# Tuning a minibinder against a RES domain protein

The target was a RES domain-containing protein from Geobacteraceae, possibly a single domain of it: MEEYCFCAFSAHATNPSRWSDGSFRIWQGAQAVATAIHEALHHAARIFVSRYGAKALDDWEEERTLVSAECTALLVDVTGLSSRYGWLVEEDHSRCQELGRFIRDRHQPGVLYDSARHTGGVCAAIFHRDALGSPKMAESVTFTISGGTLIATDASGKEVASRPTP

The starting design was an 80-residue minibinder: MEDALEKLYDDFLKEISKLIEEDPDFLEKEDKINELFDDFEENAKKIAEENGEDEESLYNKIRKIGKKLEFYVAADDGSV

Computed backbone of the complex, before any changes:
Amino acid sequence: MEEYCFCAFSAHATNPSRWSDGSFRIWQGAQAVATAIHEALHHAARIFVSRYGAKALDDWEEERTLVSAECTALLVDVTGLSSRYGWLVEEDHSRCQELGRFIRDRHQPGVLYDSARHTGGVCAAIFHRDALGSPKMAESVTFTISGGTLIATDASGKEVASRPTP
Amino acid sequence: MEDALEKLYDDFLKEISKLIEEDPDFLEKEDKINELFDDFEENAKKIAEENGEDEESLYNKIRKIGKKLEFYVAADDGSV
């Protein structure tokens, strides 16, 4: 269970993300299920357009599993600052990556920040695996595409999020 | 020791947040932030020494101080 849920900390090659330039591994999650789904839909939409084009697959379907973890560490809190510091939510991650590296080099466990993908949502970037524990697998969500819009549907068949393709 | 360390860390995080709010170019002026980190590290090490703990034990405790928060990710099996 823990190896599956925390594989982001594995020795595999890492890609840059909002809080890491790729020189160290991080685990990123959201405080709410809805926020996690919006984050995942954004990521899927970018990959979808890159791989298939916006019109290519009206019957496309992928599944995601909701996983949760507990964090007991105090985190550097930059929530509520995105209106002052627009770079916290911009597509250019270079300044977030500088702050993330600065915080990690000082042995801090991570950062709380506003979701760029779900207004009002809060995310965390965790820099050390031992700050996380008690992993749980939860319900699945299904991503589909219809008319250029990615849609997330819960196990009961209810739409819980949507995002147009870029 | 944990109560004292938690209070020190909470005060430190509030000071960092205040500095970030007051200085819009804090990344260019990281010396001010470094002073806060250095002060925190010095005081945390004093607390650890007073309780017979070494530096590794201190940093492990820092990673576990705080309220439990739950975080979610919508994972693609083993692809995270």

The site had two adjoining parts. The binder's three helices and their loops covered a surface running from target Leu74 and Val76 past Tyr85, Trp87 and Phe102 to Arg106, Gln108 and Asp130. The binder's lone strand and its flanking loops paired with the target backbone between Thr65 and Leu74.

All structures and mutational effects described here were computed, not measured. Each variant was made from the running best and compared with it, and its mutations were carried forward only where stated.

## The rim of the helical face

The first variant carried K64R. Binder Lys64, at the end of helix 3, donated a hydrogen bond to the backbone of target Asp130. Put simply, the binder was predicted to hold the target just as before. The arginine only grazed target Thr72 and Asp130, suggesting that the lost hydrogen bond had been worth little.

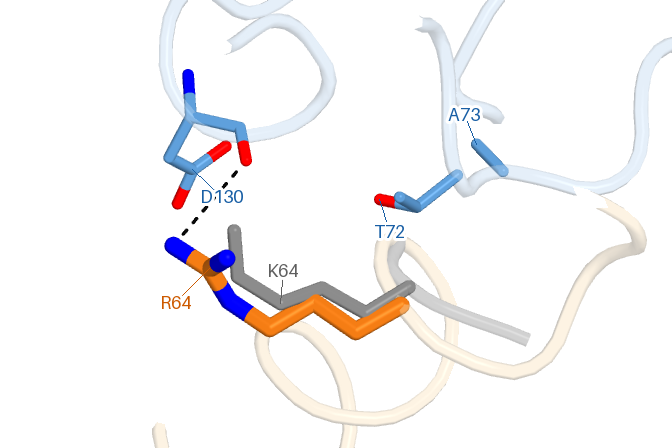
K64R is shown with target Thr72, Ala73 and Asp130, with the old side chain gray, the new one orange and target residues blue. In every panel, a dashed line is a polar contact in that particular model; a bond that most other predictions lack is treated as absent in the text.

P24Y replaced a proline in the loop after helix 1 that lightly brushed target Tyr85 and Arg95. The modelled binding was on par with the running best. The tyrosine rested against target Tyr85, but binder Ile20 lost its packing there, and binder Phe26 left target Trp87. The gain and losses may have cancelled.

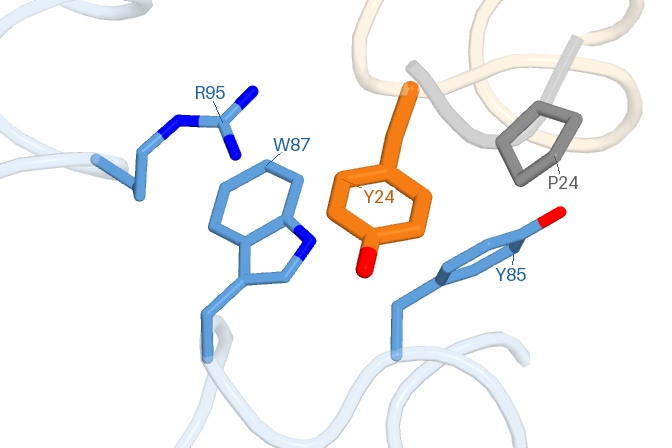
P24Y is shown with target Tyr85, Trp87 and Arg95.

F26W enlarged a ring in the same loop that lay against target Trp87 and Leu99. The variant kept its predicted affinity. Tryptophan met the same partners, so its extra surface apparently added nothing useful.

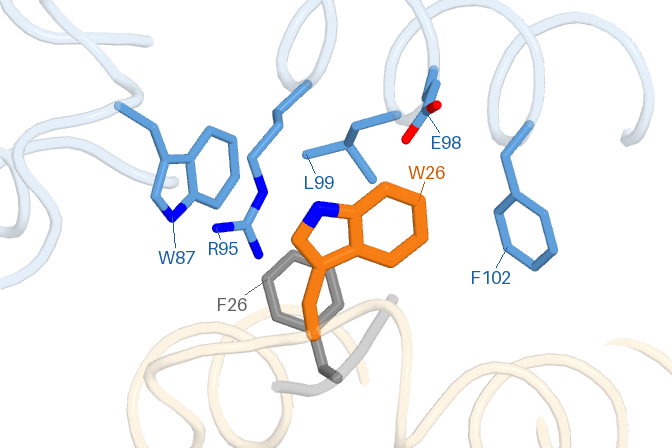
F26W is shown with target Trp87, Arg95, Leu99 and Phe102.

## Helix 1 and the paired strand

Y9Q altered helix 1, where binder Tyr9 lay against target Leu74 and Gln108, hydrogen bonding to Gln108 and to the Leu74 backbone. The mutation probably improved binding greatly, according to the calculation, and was carried forward.

Glutamine retained the Leu74 contact and the hydrogen bond to Gln108. Meanwhile binder Phe12 settled against target Gln108, and binder Glu41 formed a salt bridge with target Arg106. A slimmer polar side chain may have let the helices seat better while still reaching its partner.

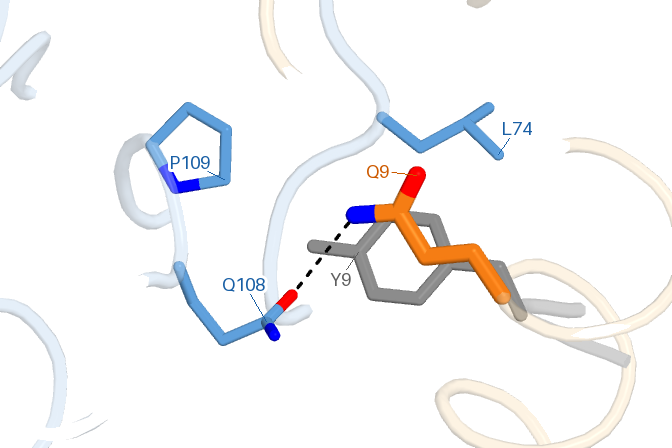
Y9Q is shown with target Leu74, Gln108 and Pro109.

L69Q and A74D changed the two ends of the strand. Binder Leu69 paired through its backbone with target Cys71, while binder Ala74 sat loosely near target Ala40 and Arg64. The pair seemed to enhance affinity in the model, and both mutations joined Y9Q in the running best.

Binder Gln69 kept the backbone pairing. Binder Asp74 fitted against target Ala40 and formed a salt bridge with target Arg64, which binder Asp77 now also engaged. Charge complementarity is a plausible explanation, although neither mutation was tested alone.

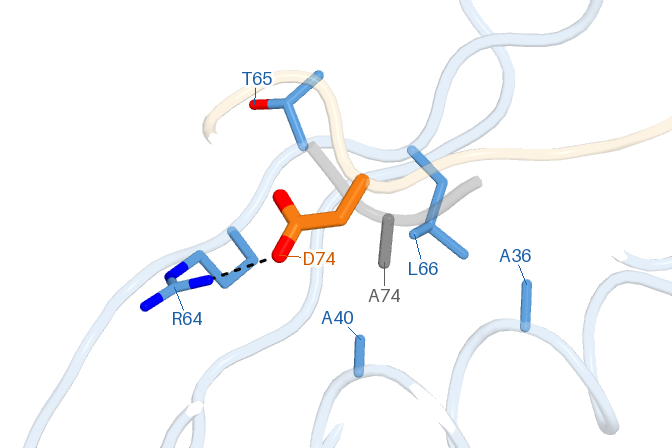
A74D is shown with target Ala36, Ala40, Arg64, Thr65 and Leu66.

I62T and V73M came next. Binder Ile62, in helix 3, leaned on target Pro109, and binder Val73, in the strand, touched target Trp27 and Val67. Put simply, the binder was predicted to stick far less tightly.

Methionine preserved the valine's contacts, including its backbone pairing, but threonine hardly reached Pro109. In helix 2, binder Asp38 and Glu41 lost the salt bridges that both made with target Arg106 in the running best. Reduced hydrophobic support may have shifted the helices, though the longer methionine could also have contributed.

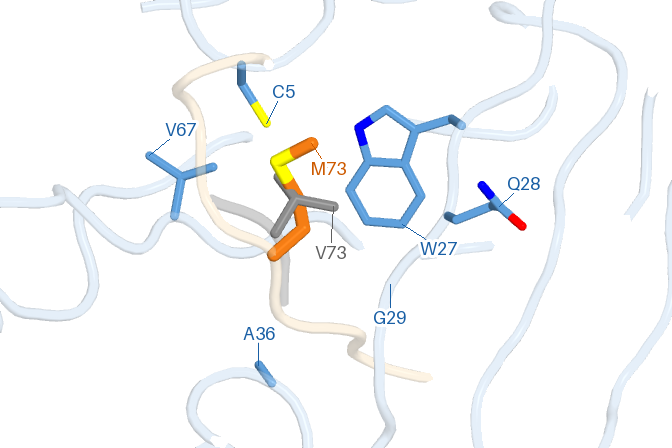
V73M is shown with target Trp27, Gln28, Gly29 and Val67.

## The loop after helix 1

F26M put a flexible chain in place of the binder ring that touched target Trp87 and Leu99. The computed affinity was level with the running best. Methionine found no lasting partner on the target, which implied that the ring's contacts were dispensable.

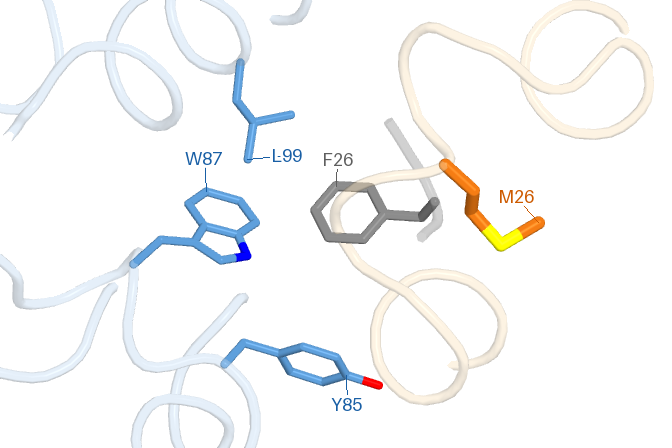
F26M is shown with target Tyr85, Trp87 and Leu99.

F26I exchanged the same ring, beside target Trp87 and Leu99, for a branched side chain. The variant was expected to keep its affinity. Isoleucine made only a backbone hydrogen bond to target Tyr85, and contacts along helix 1 were reshuffled. With tryptophan, methionine and isoleucine all tolerated, this position appeared indifferent to hydrophobic shape.

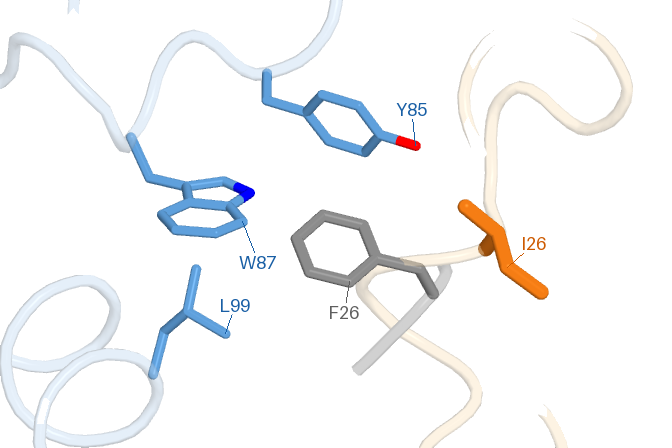
F26I is shown with target Tyr85, Trp87 and Leu99.

## The middle of the helical face and the tail

F12Y and L13Y placed adjacent tyrosines in helix 1. Binder Phe12 had rested on target Gln108, and binder Leu13 on target Leu74, Leu75 and Val76. Together they probably impaired binding, as modelled.

Binder Tyr12 had no stable contact. Binder Tyr13 kept the leucine's partners and hydrogen bonded to target Gln108, while binder Gln9 lost its own bond to that residue. The new ring may have displaced a better interaction, but the effects of the two mutations could not be separated.

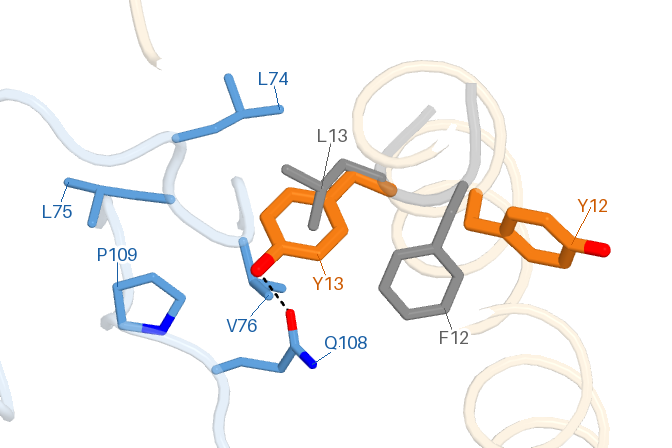
F12Y and L13Y are shown with target Leu74, Leu75, Val76 and Gln108.

L13M was combined with G78Y. Binder Leu13 covered target Leu74 through Val76, whereas binder Gly78, in the tail after the strand, skimmed the target's N-terminal helix and Trp27. The combination seemed to diminish predicted affinity sharply.

The tyrosine reached target Cys7, but the methionine lost target Leu74, and the salt bridges to target Arg106 disappeared. Either a poorer fit at position 13 or the loss of a flexible glycine could have disturbed the binder's seating.

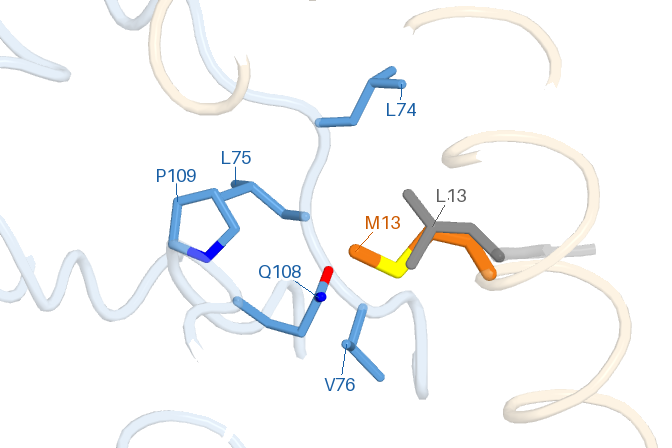
L13M is shown with target Leu74, Leu75, Val76 and Gln108.

Q9S shortened the binder glutamine that touched target Leu74 and hydrogen bonded to target Gln108. Put simply, it made the predicted grip much weaker. Serine scarcely met Leu74 and made no bond to Gln108, and the salt bridges to target Arg106 were again lost. Position 9 thus appeared to need a particular reach, with tyrosine perhaps too bulky and serine too short.

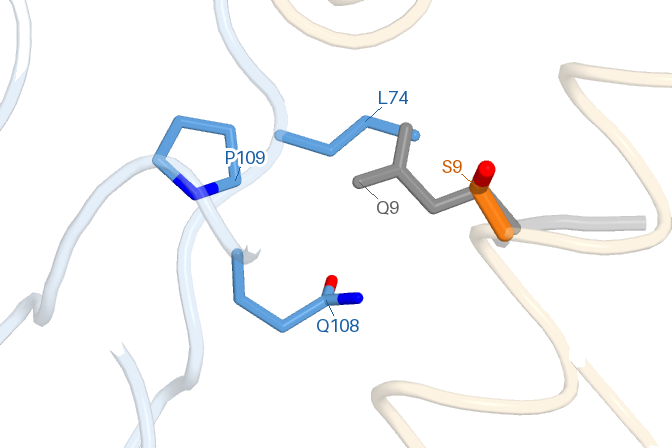
Q9S is shown with target Leu74, Gln108 and Pro109.

L13W and G66R enlarged two binder residues, the leucine over target Leu74 through Val76 and a loop glycine whose backbone paired with target Thr72. The binder was computed to be far looser than the running best. It could not be placed reliably on the target, so no contacts were available to explain the result. Crowding by tryptophan and backbone strain from replacing glycine were both possible.

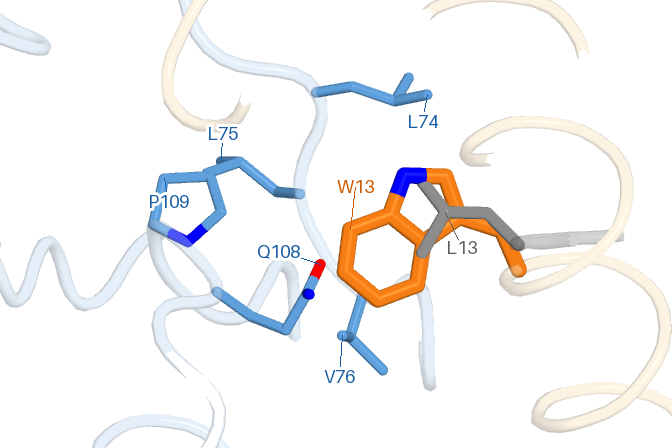
L13W is shown with target Leu74, Leu75, Val76 and Pro109.

E55Y and D76E changed two acidic residues. Binder Glu55, in helix 3, made glancing contact with target His107, and binder Asp76, in the tail, formed a salt bridge with target Arg64. The variant suffered a large loss of predicted affinity.

The tyrosine found no steady partner. The glutamate still touched target Arg64 but without a salt bridge, and binder Asp77 lost its bridge too, as did the acids facing target Arg106. An extra methylene may have misplaced the tail's charge, although E55Y could share responsibility.

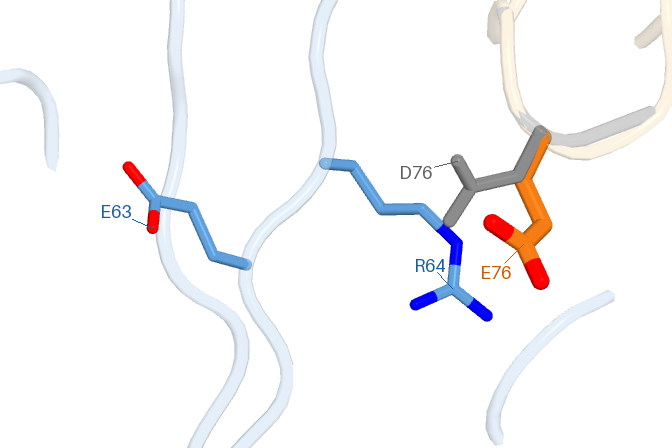
D76E is shown with target Glu63 and Arg64.

## Along helices 1 and 2

L13I and E21M both lay in helix 1. Binder Leu13 contacted target Leu74 through Val76, while binder Glu21 touched target Leu81 and bonded through its backbone to target Arg84. By the calculation, the pair probably weakened binding.

Isoleucine lost the Leu74 contact. Methionine kept Leu81, but its backbone bond went to target Tyr85. Branching close to the backbone may suit position 13 poorly, though this variant did not isolate that effect.

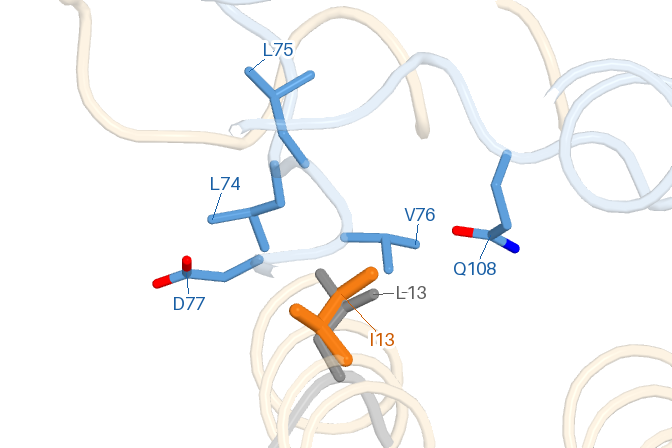
L13I is shown with target Leu74, Leu75, Val76 and Asp77.

L13F changed only the binder leucine lying on target Leu74, Leu75 and Val76. It seemed to reduce the modelled affinity severely. Phenylalanine touched the same residues, yet binder Ile20 left target Val78 and the salt bridges to target Arg106 broke. The larger ring may have wedged the helices out of position. A need for leucine's particular shape would fit every substitution tried here.

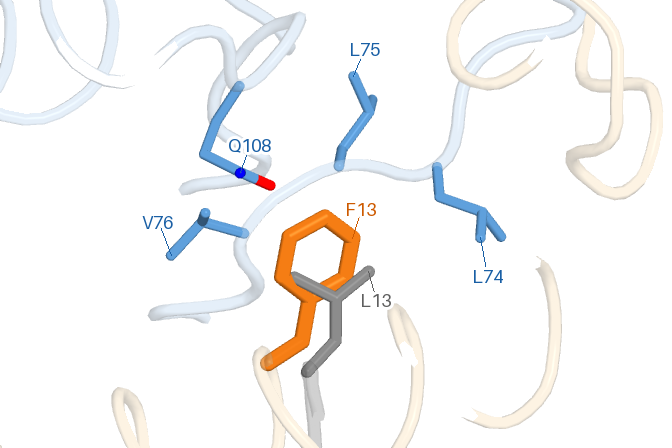
L13F is shown with target Leu74, Leu75, Val76 and Gln108.

I33Q introduced an amide into helix 2, where binder Ile33 lay against target Phe102. Put simply, the binder was expected to stick less tightly. Glutamine still reached the ring, but a polar group is presumably a poorer partner for it and costs more to remove from water.

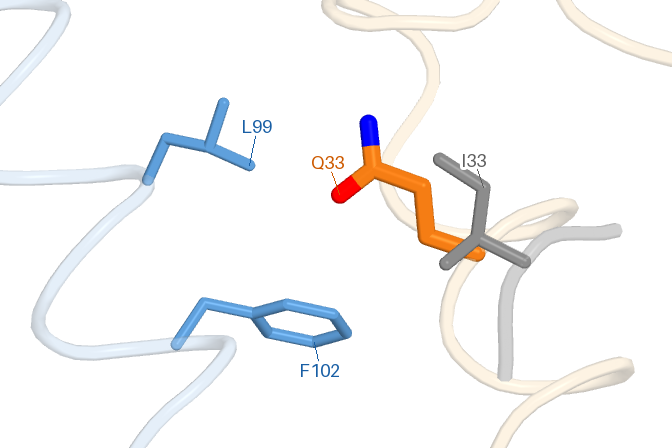
I33Q is shown with target Leu99 and Phe102.

D38A removed a helix 2 carboxylate that formed a salt bridge with target Arg106. The predicted binding was much looser than that of the running best. Alanine made no persistent contact, and binder Glu41 also let go of Arg106. This single mutation gave the most direct evidence that the charged cluster helped to anchor the helix.

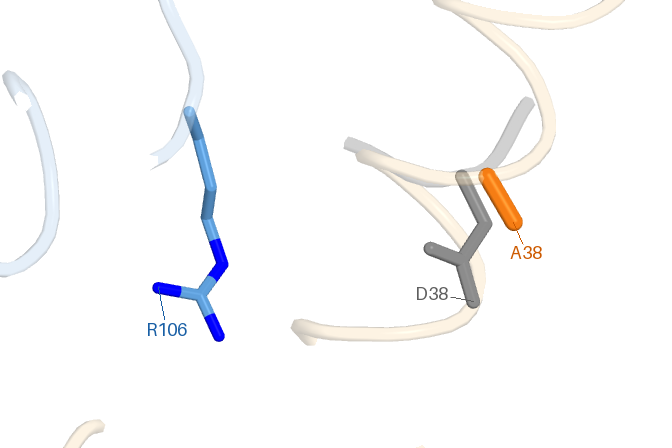
D38A is shown with target Arg106.

S17R lengthened a helix 1 residue that hydrogen bonded to the backbone of target Asp77. The variant gained predicted affinity and became the running best.

Arginine kept that bond, added another to the backbone of target Thr79, formed a salt bridge with target Asp77 and lay along target Leu81. Its long aliphatic stem and charged tip apparently suited this mixed surface well enough to outweigh the packing lost by binder Ile20 and Glu21.

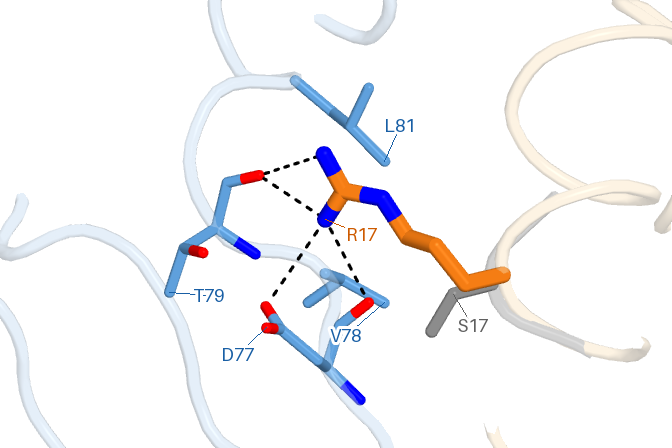
S17R is shown with target Asp77, Val78, Thr79 and Leu81.

## The whole interface

The best design carried Y9Q, S17R, L69Q and A74D. It was predicted to bind far better than the starting design, and its interface was modelled with confidence.

Its sequence was: MEDALEKLQDDFLKEIRKLIEEDPDFLEKEDKINELFDDFEENAKKIAEENGEDEESLYNKIRKIGKKQEFYVDADDGSV

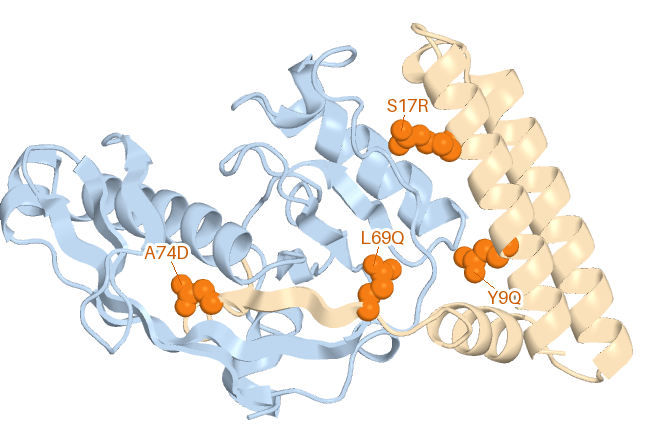
The final complex is shown with the target pale blue, the binder pale orange and the side chains that differ from the start as orange spheres.

Along binder helix 1, the predictions favored glutamine at position 9 to reach target Gln108, leucine at 13 over target Leu74 through Val76, and arginine at 17 beside target Asp77. In helix 2, they favored a hydrophobic residue at 33 against target Phe102 and acids at 38 and 41 facing target Arg106. Those salt bridges vanished in every large predicted loss that had a reliable structure, even when the mutations lay elsewhere.

The favored strand kept its backbone pairing and ended in aspartates at binder positions 74, 76 and 77 around target Arg64, although the evidence for these came from paired mutations. Binder Phe71 and Tyr72 made broad contacts but were never varied, while the changes tried at binder positions 24, 26 and 64 made little difference.

The predictions argued against tyrosine or serine at binder position 9, added bulk at 13, a polar residue at 33 and removal of the charge at 38. Overall, they favored side chains that matched their local patch while leaving helix 2 engaged with target Arg106.